# A nanobody against a bacterial DUF5615 domain-containing protein

An aspartate on a short helix is the landmark of this site on the target, a bacterial DUF5615 domain-containing protein. The nanobody's CDR1 and CDR2 loops converge on it, while CDR3 lies along a neighboring helix. Structures and outcomes alike are computed, not measured, with binding judged from each predicted interface.

The target sequence: MRTLASELGSHVDASSEVPRIYVDANVPAGVVGYMRRRLGWDVFFVMEHEDLRRAADETHYEMSRQLHRILITMDHDFLDERRFPLDQSGGVIVVHAPDERGLNQVLRRLHKEFFMSESLRYLSLLAGKKMDLHPDSNFASSHEWLADR

The starting nanobody: EVQLLESGGGEVQPGGSLRLSCAASGFTVSDNMMSWYRQAPGKQREWVSTILRYGYTLYAESVKGRFTISRDNAKNTLYLQMSSLRAEDTAVYYCARWDASRRVRTLEGAVDVWGQGTLVTVKP

Modelled complex:
Amino acid sequence: MRTLASELGSHVDASSEVPRIYVDANVPAGVVGYMRRRLGWDVFFVMEHEDLRRAADETHYEMSRQLHRILITMDHDFLDERRFPLDQSGGVIVVHAPDERGLNQVLRRLHKEFFMSESLRYLSLLAGKKMDLHPDSNFASSHEWLADR
Amino acid sequence: EVQLLESGGGEVQPGGSLRLSCAASGFTVSDNMMSWYRQAPGKQREWVSTILRYGYTLYAESVKGRFTISRDNAKNTLYLQMSSLRAEDTAVYYCARWDASRRVRTLEGAVDVWGQGTLVTVKP
């Protein structure tokens, strides 16, 4: 794949092949811990940066774009393409579940579908895309879902 | 009176290096989030880098690995060390103070104090 992966491959060393994630304040800290410890993701978590906690959603969105991180959030407002344009976005993933166990389940399935350690293929699959994921989401058709984008 | 004054701009060949300085007065640099922005001719001003109060640094991807933001608390001065410069880095560079407590919609909107700018020209 020559698109996004080739644009980032020369700037990404082997030690940075893990997914780079931006998580806003509405995701529970225990879920961020799961991302880091169980899934091995490189997470920028807004709650850990006091200076940024009160910034507006648009500021966090723009920061995630500038840092080339996939935005993971529980806030459905990020699906609005007028407020949150798709250009230069590494991807937006809205997750929803009734509890932290459900959130971790969604994230584990996301990891299996997109973030397998064998490649940086997720960069081309998620760039400029928005997903709205629940525990009941059918991940088996995810490549058909992305093909419509 | 709160002021930011940039210096260190100039002409440089591709691949070269420059260090920009931003002397602050009227407030303490290390008590604030400090940023660099740049504006190329005919383009919108864009965010380059920020240093948070506790020293955590953030970079736009286009400059990551080539630019380093830092500060010297004794001199009350912010720095931008630029290396591996390219023609696309040609711009007026602005020092800025961020106030993230402002509920604003853009990174530029978070700025409450701007410097005058210093011109960096990278020869073709």
């Amino acid at each position: 794949m020559r698109t996004l992966a080739s644009e980032l491959g020369s700037h990404v060393d082997a030690s940075s092949e893990v997914p780079r994630i931006y998580v806003d304040a509405n995701v529970p800290a225990g879920v961020v811990g799961y991302m880091r410890r169980r899934l091995g993701w490189d997470v920028f978590f807004v709650m850990e940066h006091e200076d940024l906690r009160r910034a507006a959603d648009e500021t966090h969105y723009e920061m995630s774009r500038q840092l080339h991180r996939i935005l993971i959030t529980m806030d459905h407002d990020f699906l609005d393409e007028r407020r949150f344009p798709l250009d230069q976005s590494g991807g937006v993933i809205v997750v929803h579940a009734p509890d932290e166990r459900g959130l971790n389940q969604v994230l584990r399935r996301l990891h299996k579908e997109f973030f397998m350690s064998e490649s940086l293929r997720y960069l081309s699959l998620l760039a400029g895309k928005k997903m709205d994921l629940h525990p009941d989401s059918n991940f088996a058709s995810s490549h058909e879902w992305l093909a419509d984008r | 009176e709160v002021q930011l004054l940039e210096s260190g701009g100039g002409e440089v060949q591709p691949g070269g290096s420059l260090r920009l300085s931003c002397a602050a007065s009227g407030f303490t640099v290390s008590d604030n989030m400090m940023s660099w922005y740049r504006q190329a001719p005919g383009k919108q001003r864009e965010w380059v880098s920020t240093i948070l109060r506790y020293g955590y640094t953030l970079y736009a991807e286009s400059v990551k690995g080539r630019f380093t933001i830092s500060r010297d608390n004794a001199k009350n001065t912010l720095y931008l060390q630029m290396s591996s410069l390219r023609a696309e880095d040609t711009a007026v560079y602005y020092c800025a103070r961020w106030d993230a407590s402002r509920r604003v919609r853009t990174l530029e909107g978070a700025v409450d104090v701007w410097g005058q700018g210093t011109l960096v020209t990278v020869k073709p």

Numbering is sequential along each chain and follows no antibody scheme. The aspartate is target D51, which meets binder M33 and forms a salt bridge with binder R53. Nearby, binder L52, Y56, L58 and W47 cover a largely nonpolar patch that includes target F44, H49, M63 and L67. CDR3 faces target E58, T59 and E62, and framework E61 makes a backbone hydrogen bond with target Q66. Each round modifies the best design so far and is compared with it.

## Around target D51 and along CDR3

Round 1 pairs M33I in CDR1 with V104S in CDR3, and predicted affinity increases. Isoleucine rests against target D51 as methionine does, but with a shorter, stiffer side chain. At position 104, the valine's backbone hydrogen bond to target T59 is lost, and the serine only grazes E58 and T59. Elsewhere, binder Y54 gains a hydrogen bond to target H49. A small polar residue may suit the edge of an acidic helix, but neither replacement can be credited alone. Both are carried forward.

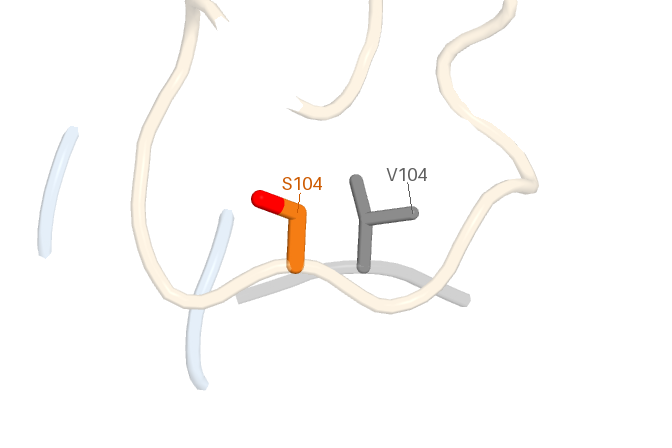
V104S, with the old binder laid onto the new pose, the old side chain gray and the new one orange; target residues, otherwise blue, are too distant to be drawn. In every panel, a dashed line is a polar contact in that particular model; a bond that most other predictions lack is treated as absent in the text.

Round 2 combines R53I in CDR2 with R102Y in CDR3, a pair strongly disfavored by the calculation. Binder R53 lies against target D51 and holds it through both a salt bridge and a backbone hydrogen bond, whereas R102 merely brushes target T59. The variant cannot be placed reliably on the target, so there are no new contacts to read. Isoleucine cannot pair with a carboxylate, which makes position 53 the natural suspect, though the tyrosine may contribute.

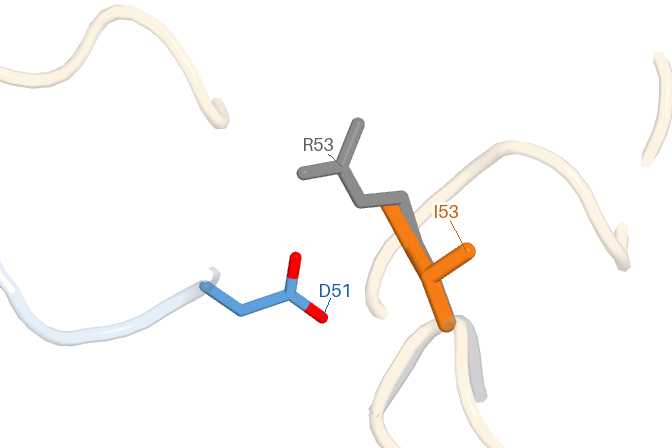
R53I beside target D51, with the variant laid onto the earlier design's pose.

With R53N and A100I, in round 3, the nanobody is much less likely to bind, by the model. Again no dependable arrangement of the complex emerges. Asparagine is polar but offers target D51 no positive charge. Binder A100, in CDR3, sits at the fringe of target D51, A55 and A56, where a branched isoleucine might be crowded. This round cannot separate the two effects, and neither replacement is kept.

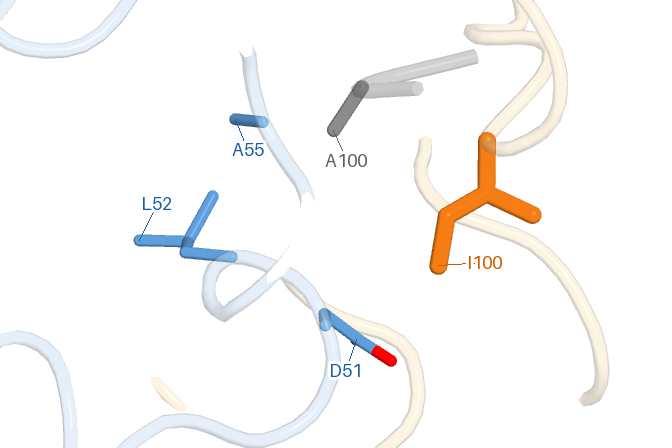
A100I near target D51, L52 and A55, with the variant superimposed on the earlier design's pose.

Round 4 makes R103G and R105Y in CDR3, and the combination is computed to be unfavorable. In the best design so far, binder R103 lies against target A56 and forms a salt bridge with E58, despite the like charge of target R83 nearby. Glycine retains only a faint contact with A56. At position 105, tyrosine leans on target E58 much as arginine does. Removing positive charge beside a glutamate is a plausible cost, and glycine may also loosen the loop.

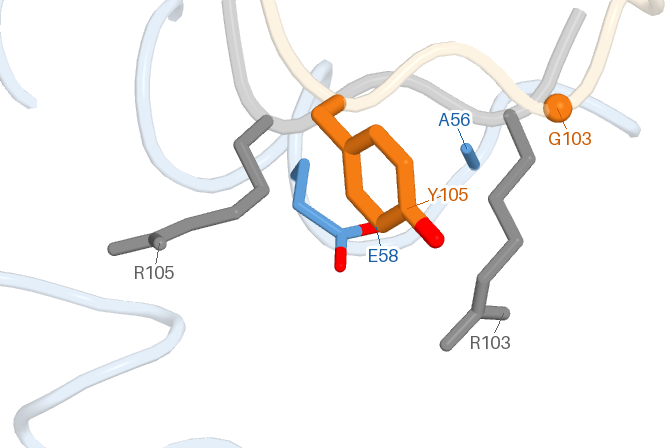
R103G and R105Y with target A56 and E58, the old binder laid onto the new pose.

In round 5, R102E is made alone, and predicted affinity decreases sharply. The arginine has only a glancing contact with target T59, yet the glutamate variant finds no convincing placement. So little direct contact is at stake that the likelier explanation is the incoming negative charge, on a loop facing target E58 and E62.

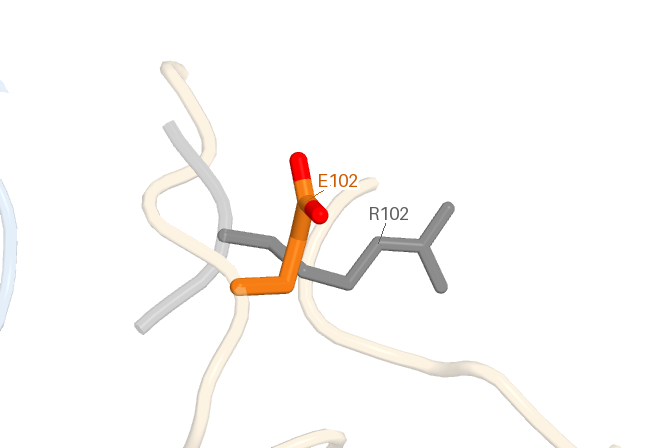
R102E, with the variant laid onto the earlier design's pose and no target residue near enough to draw.

Round 6 tries R105N, which is expected to give a weaker binder. The long arginine side chain lies against target E58, while asparagine only skims E58, E62 and R83. Binder L52 picks up contact with target H49, but this does not compensate. The shorter, neutral residue probably lacks both the reach and the charge that suit this acidic stretch.

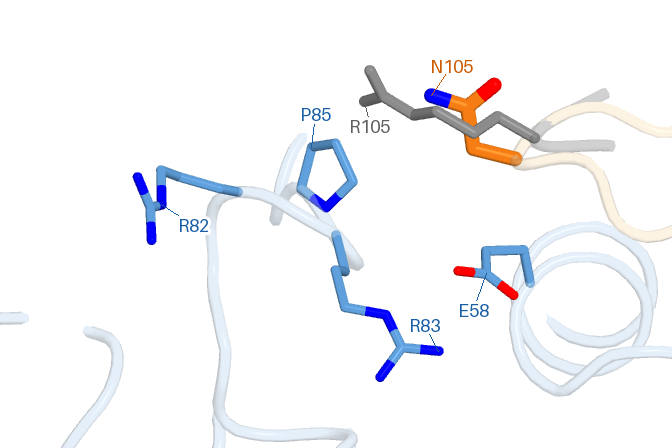
R105N with target E58, R82, R83 and P85.

## CDR2 and the surface from target F44 to D51

Round 7 takes R53N on its own, and the calculation strongly disfavors it. Asparagine keeps the backbone hydrogen bond to target D51 and still lies against it, but the salt bridge is gone. New hydrogen bonds from binder A100 and R105 to the backbone of target A56 and R82, respectively, do not rescue the design. Because the other local contacts survive, the charge pair appears to be what matters. This replacement could also be enough to account for round 3, leaving the effect of A100I unknown.

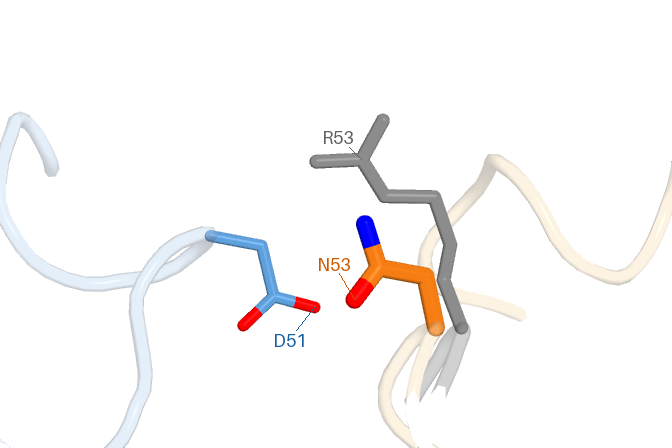
R53N beside target D51.

Y56L, in round 8, is computed to be highly unfavorable. Both tyrosine and leucine at this CDR2 position lie against target F44 and H49, so the contact partners alone do not explain the drop. A reasonable inference is that a broad, flat ring fits these two aromatic side chains in a way that a branched aliphatic group cannot.

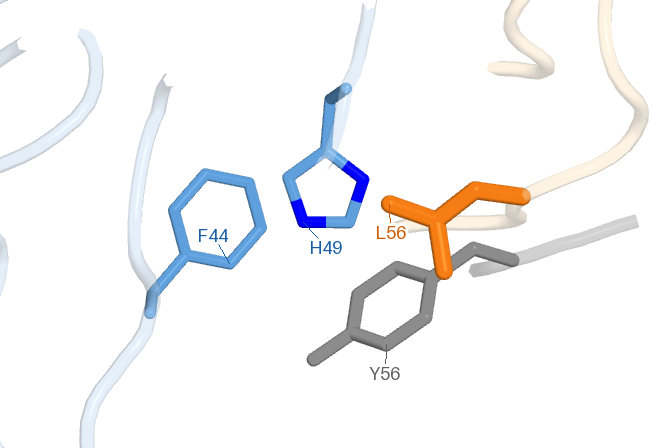
Y56L against target F44 and H49.

Round 9 joins L58I in CDR2 to S104D in CDR3, and the result is expected to be a far weaker binder. Binder L58 nestles among target F44, M63 and L67, while S104 sits lightly by E58 and T59. The variant has no trustworthy bound arrangement. Isoleucine branches closer to the backbone and may fit the hydrophobic patch poorly, and aspartate brings negative charge toward target E58. Either or both could be responsible, and the round 1 design remains the best so far.

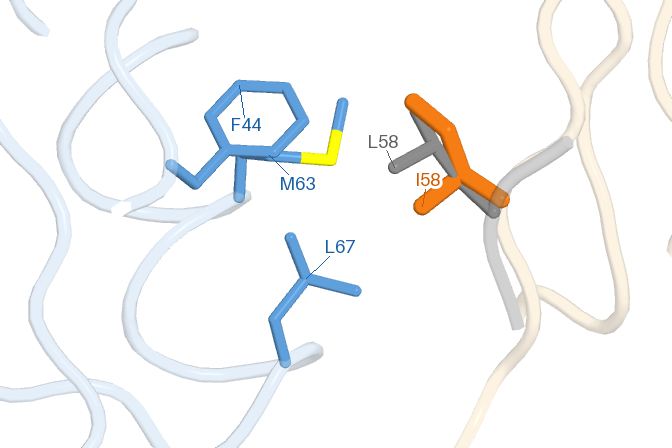
L58I among target F44, M63 and L67.

Round 10 introduces Y54D in CDR2, and the calculation favors it. Tyrosine lies against target H49 and hydrogen-bonds to it, whereas aspartate makes only marginal contact with H49 and D51. The local contacts do not explain the gain, particularly with another carboxylate so close. Farther off, binder L52 gains contact with target H49, binder E61 makes a backbone hydrogen bond with target Q66, and binder R103 bonds to the backbone of target R54, although binder L107 loses target M63. The smaller residue may let the rest of the interface settle. Y54D is carried forward.

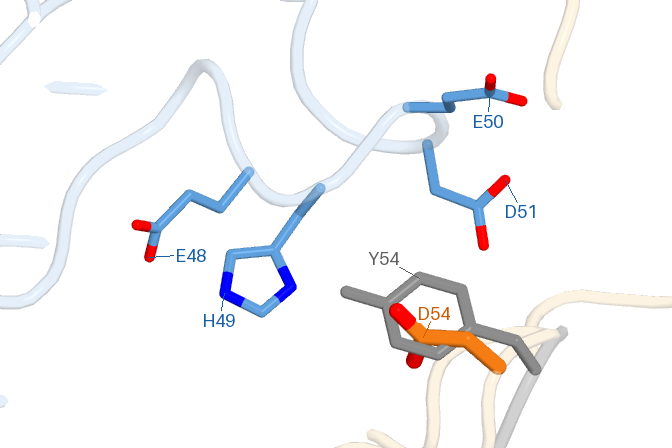
Y54D with target E48, H49, E50 and D51.

## CDR3 on the helix bearing target E58 and E62

With L107P, in round 11, predicted affinity decreases steeply. Leucine lies against target E62 and hydrogen-bonds to it through its backbone. Proline keeps the contact but loses the bond, as expected of a residue with no amide hydrogen. The pose also shifts: binder A100 gains contacts with target A55, A56 and T59, while binder L58 leaves M63 and the hydrogen bonds to target Q66 and R54 disappear. Proline probably alters the path of the loop enough to unsettle distant parts of the interface.

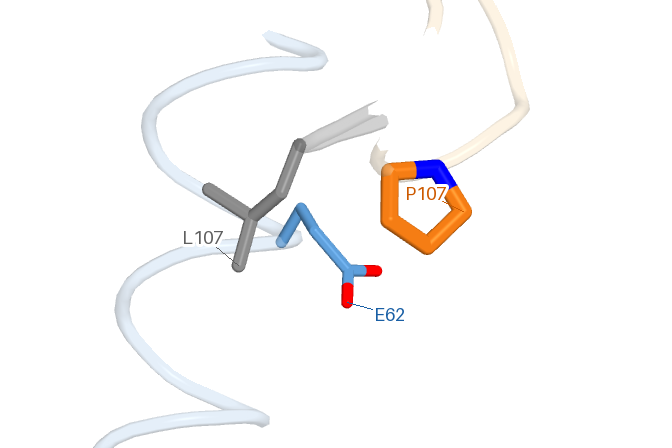
L107P beside target E62, with the old binder overlaid on the new pose.

Round 12 tests R105F, and by the model the variant is less likely to bind. Phenylalanine still rests on target E58, but the backbone hydrogen bond from position 105 to T59 is lost. So are the backbone bonds from binder T106 to target T59 and from binder L107 to target E62, along with binder R103's contact with target A55. Since asparagine also falls short here, neither bulk nor polarity alone seems to substitute for a long, positive side chain.

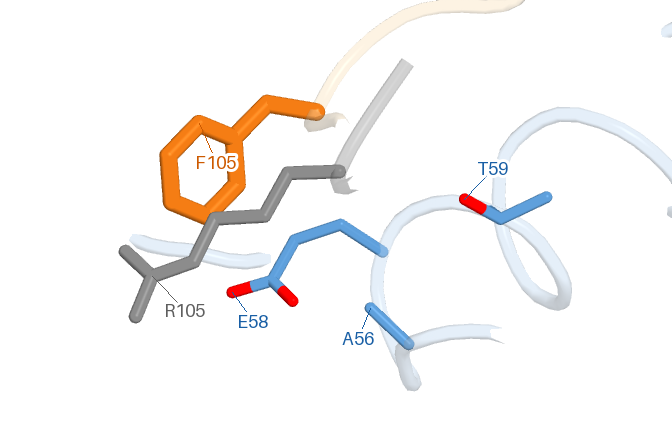
R105F with target A56, E58 and T59.

In round 13, A110L, toward the end of CDR3, is computed to be favorable. Alanine has no consistent contact with the target, and leucine just reaches T59. The larger changes lie elsewhere: binder D54 gains a hydrogen bond to target H49, and binder R103 settles against target E58 in a salt bridge, giving up its bond to target R54. Binder L58 loses target M63, and binder E61 loses its backbone bond with target Q66. The leucine may act indirectly, by supporting the loop's conformation. It joins the best design so far.

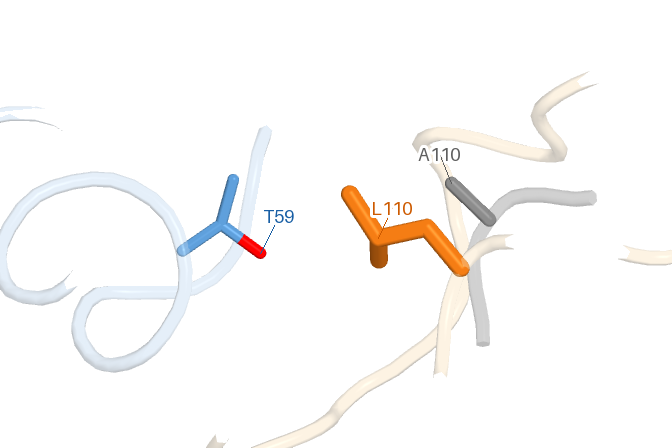
A110L near target T59.

## The rim near target L67 and T59

Round 14 makes Y59N at the end of CDR2, and predicted affinity is essentially unchanged. Tyrosine only brushes target L67, and asparagine has similarly light contact with Q66 and L67. The ring apparently contributes little to the interface, unlike that of binder Y56. The replacement is not adopted.

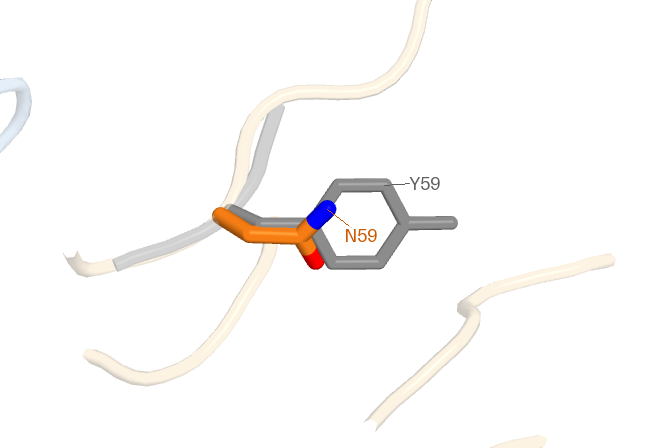
Y59N, with no target residue close enough to be shown.

R102M, in round 15, is computed to be about neutral. Arginine grazes target A56 and T59, methionine grazes only T59, and neighboring binder R103 loses its close packing with target E58. The positive charge at 102 thus seems dispensable, which supports reading R102E as a penalty for adding an acid. Arginine stays.

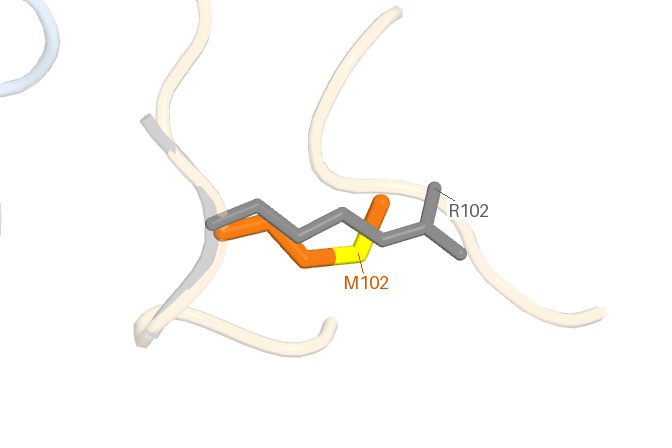
R102M, with no target residue within drawing distance.

## The interface as a whole

The best design overall comes from round 13 and carries M33I, Y54D, V104S and A110L. It is expected to be a much stronger binder than the starting nanobody, and its interface is predicted with confidence.

Its sequence: EVQLLESGGGEVQPGGSLRLSCAASGFTVSDNIMSWYRQAPGKQREWVSTILRDGYTLYAESVKGRFTISRDNAKNTLYLQMSSLRAEDTAVYYCARWDASRRSRTLEGLVDVWGQGTLVTVKP

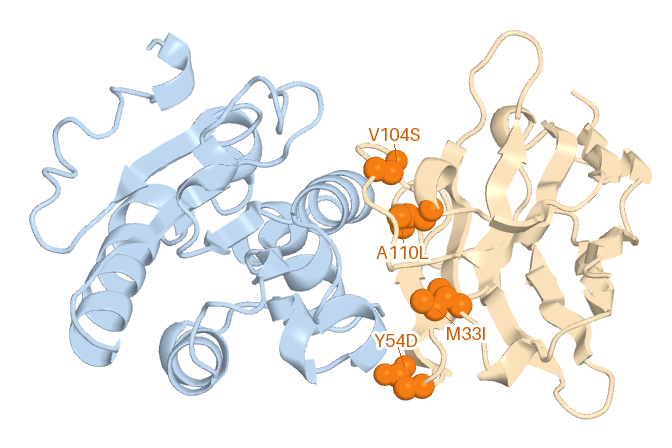
The whole final complex, with the target pale blue, the binder pale orange and the side chains that differ from the start as orange spheres.

The predictions favor a binder anchored through CDR2, with arginine at 53 to pair with target D51 and an aromatic ring at 56 against target F44 and H49. Binder L52, L58 and W47 complete the nonpolar cover, though none is tested alone. In CDR3, they favor arginine at 105 near target E58 and a residue at 107 that, like leucine, can lie against E62 with its backbone amide intact. Binder R103 supplies the salt bridge to E58. Aspartate at 54 and leucine at 110 are favored, perhaps indirectly, and I33 and S104 are favored as a pair.

The calculation tolerates asparagine at binder position 59 and methionine at 102. It argues against removing the charge at 53 or 105, trading the ring at 56 for leucine, placing proline at 107, or adding an acid at 102, and possibly at 104, where CDR3 faces the target's glutamates.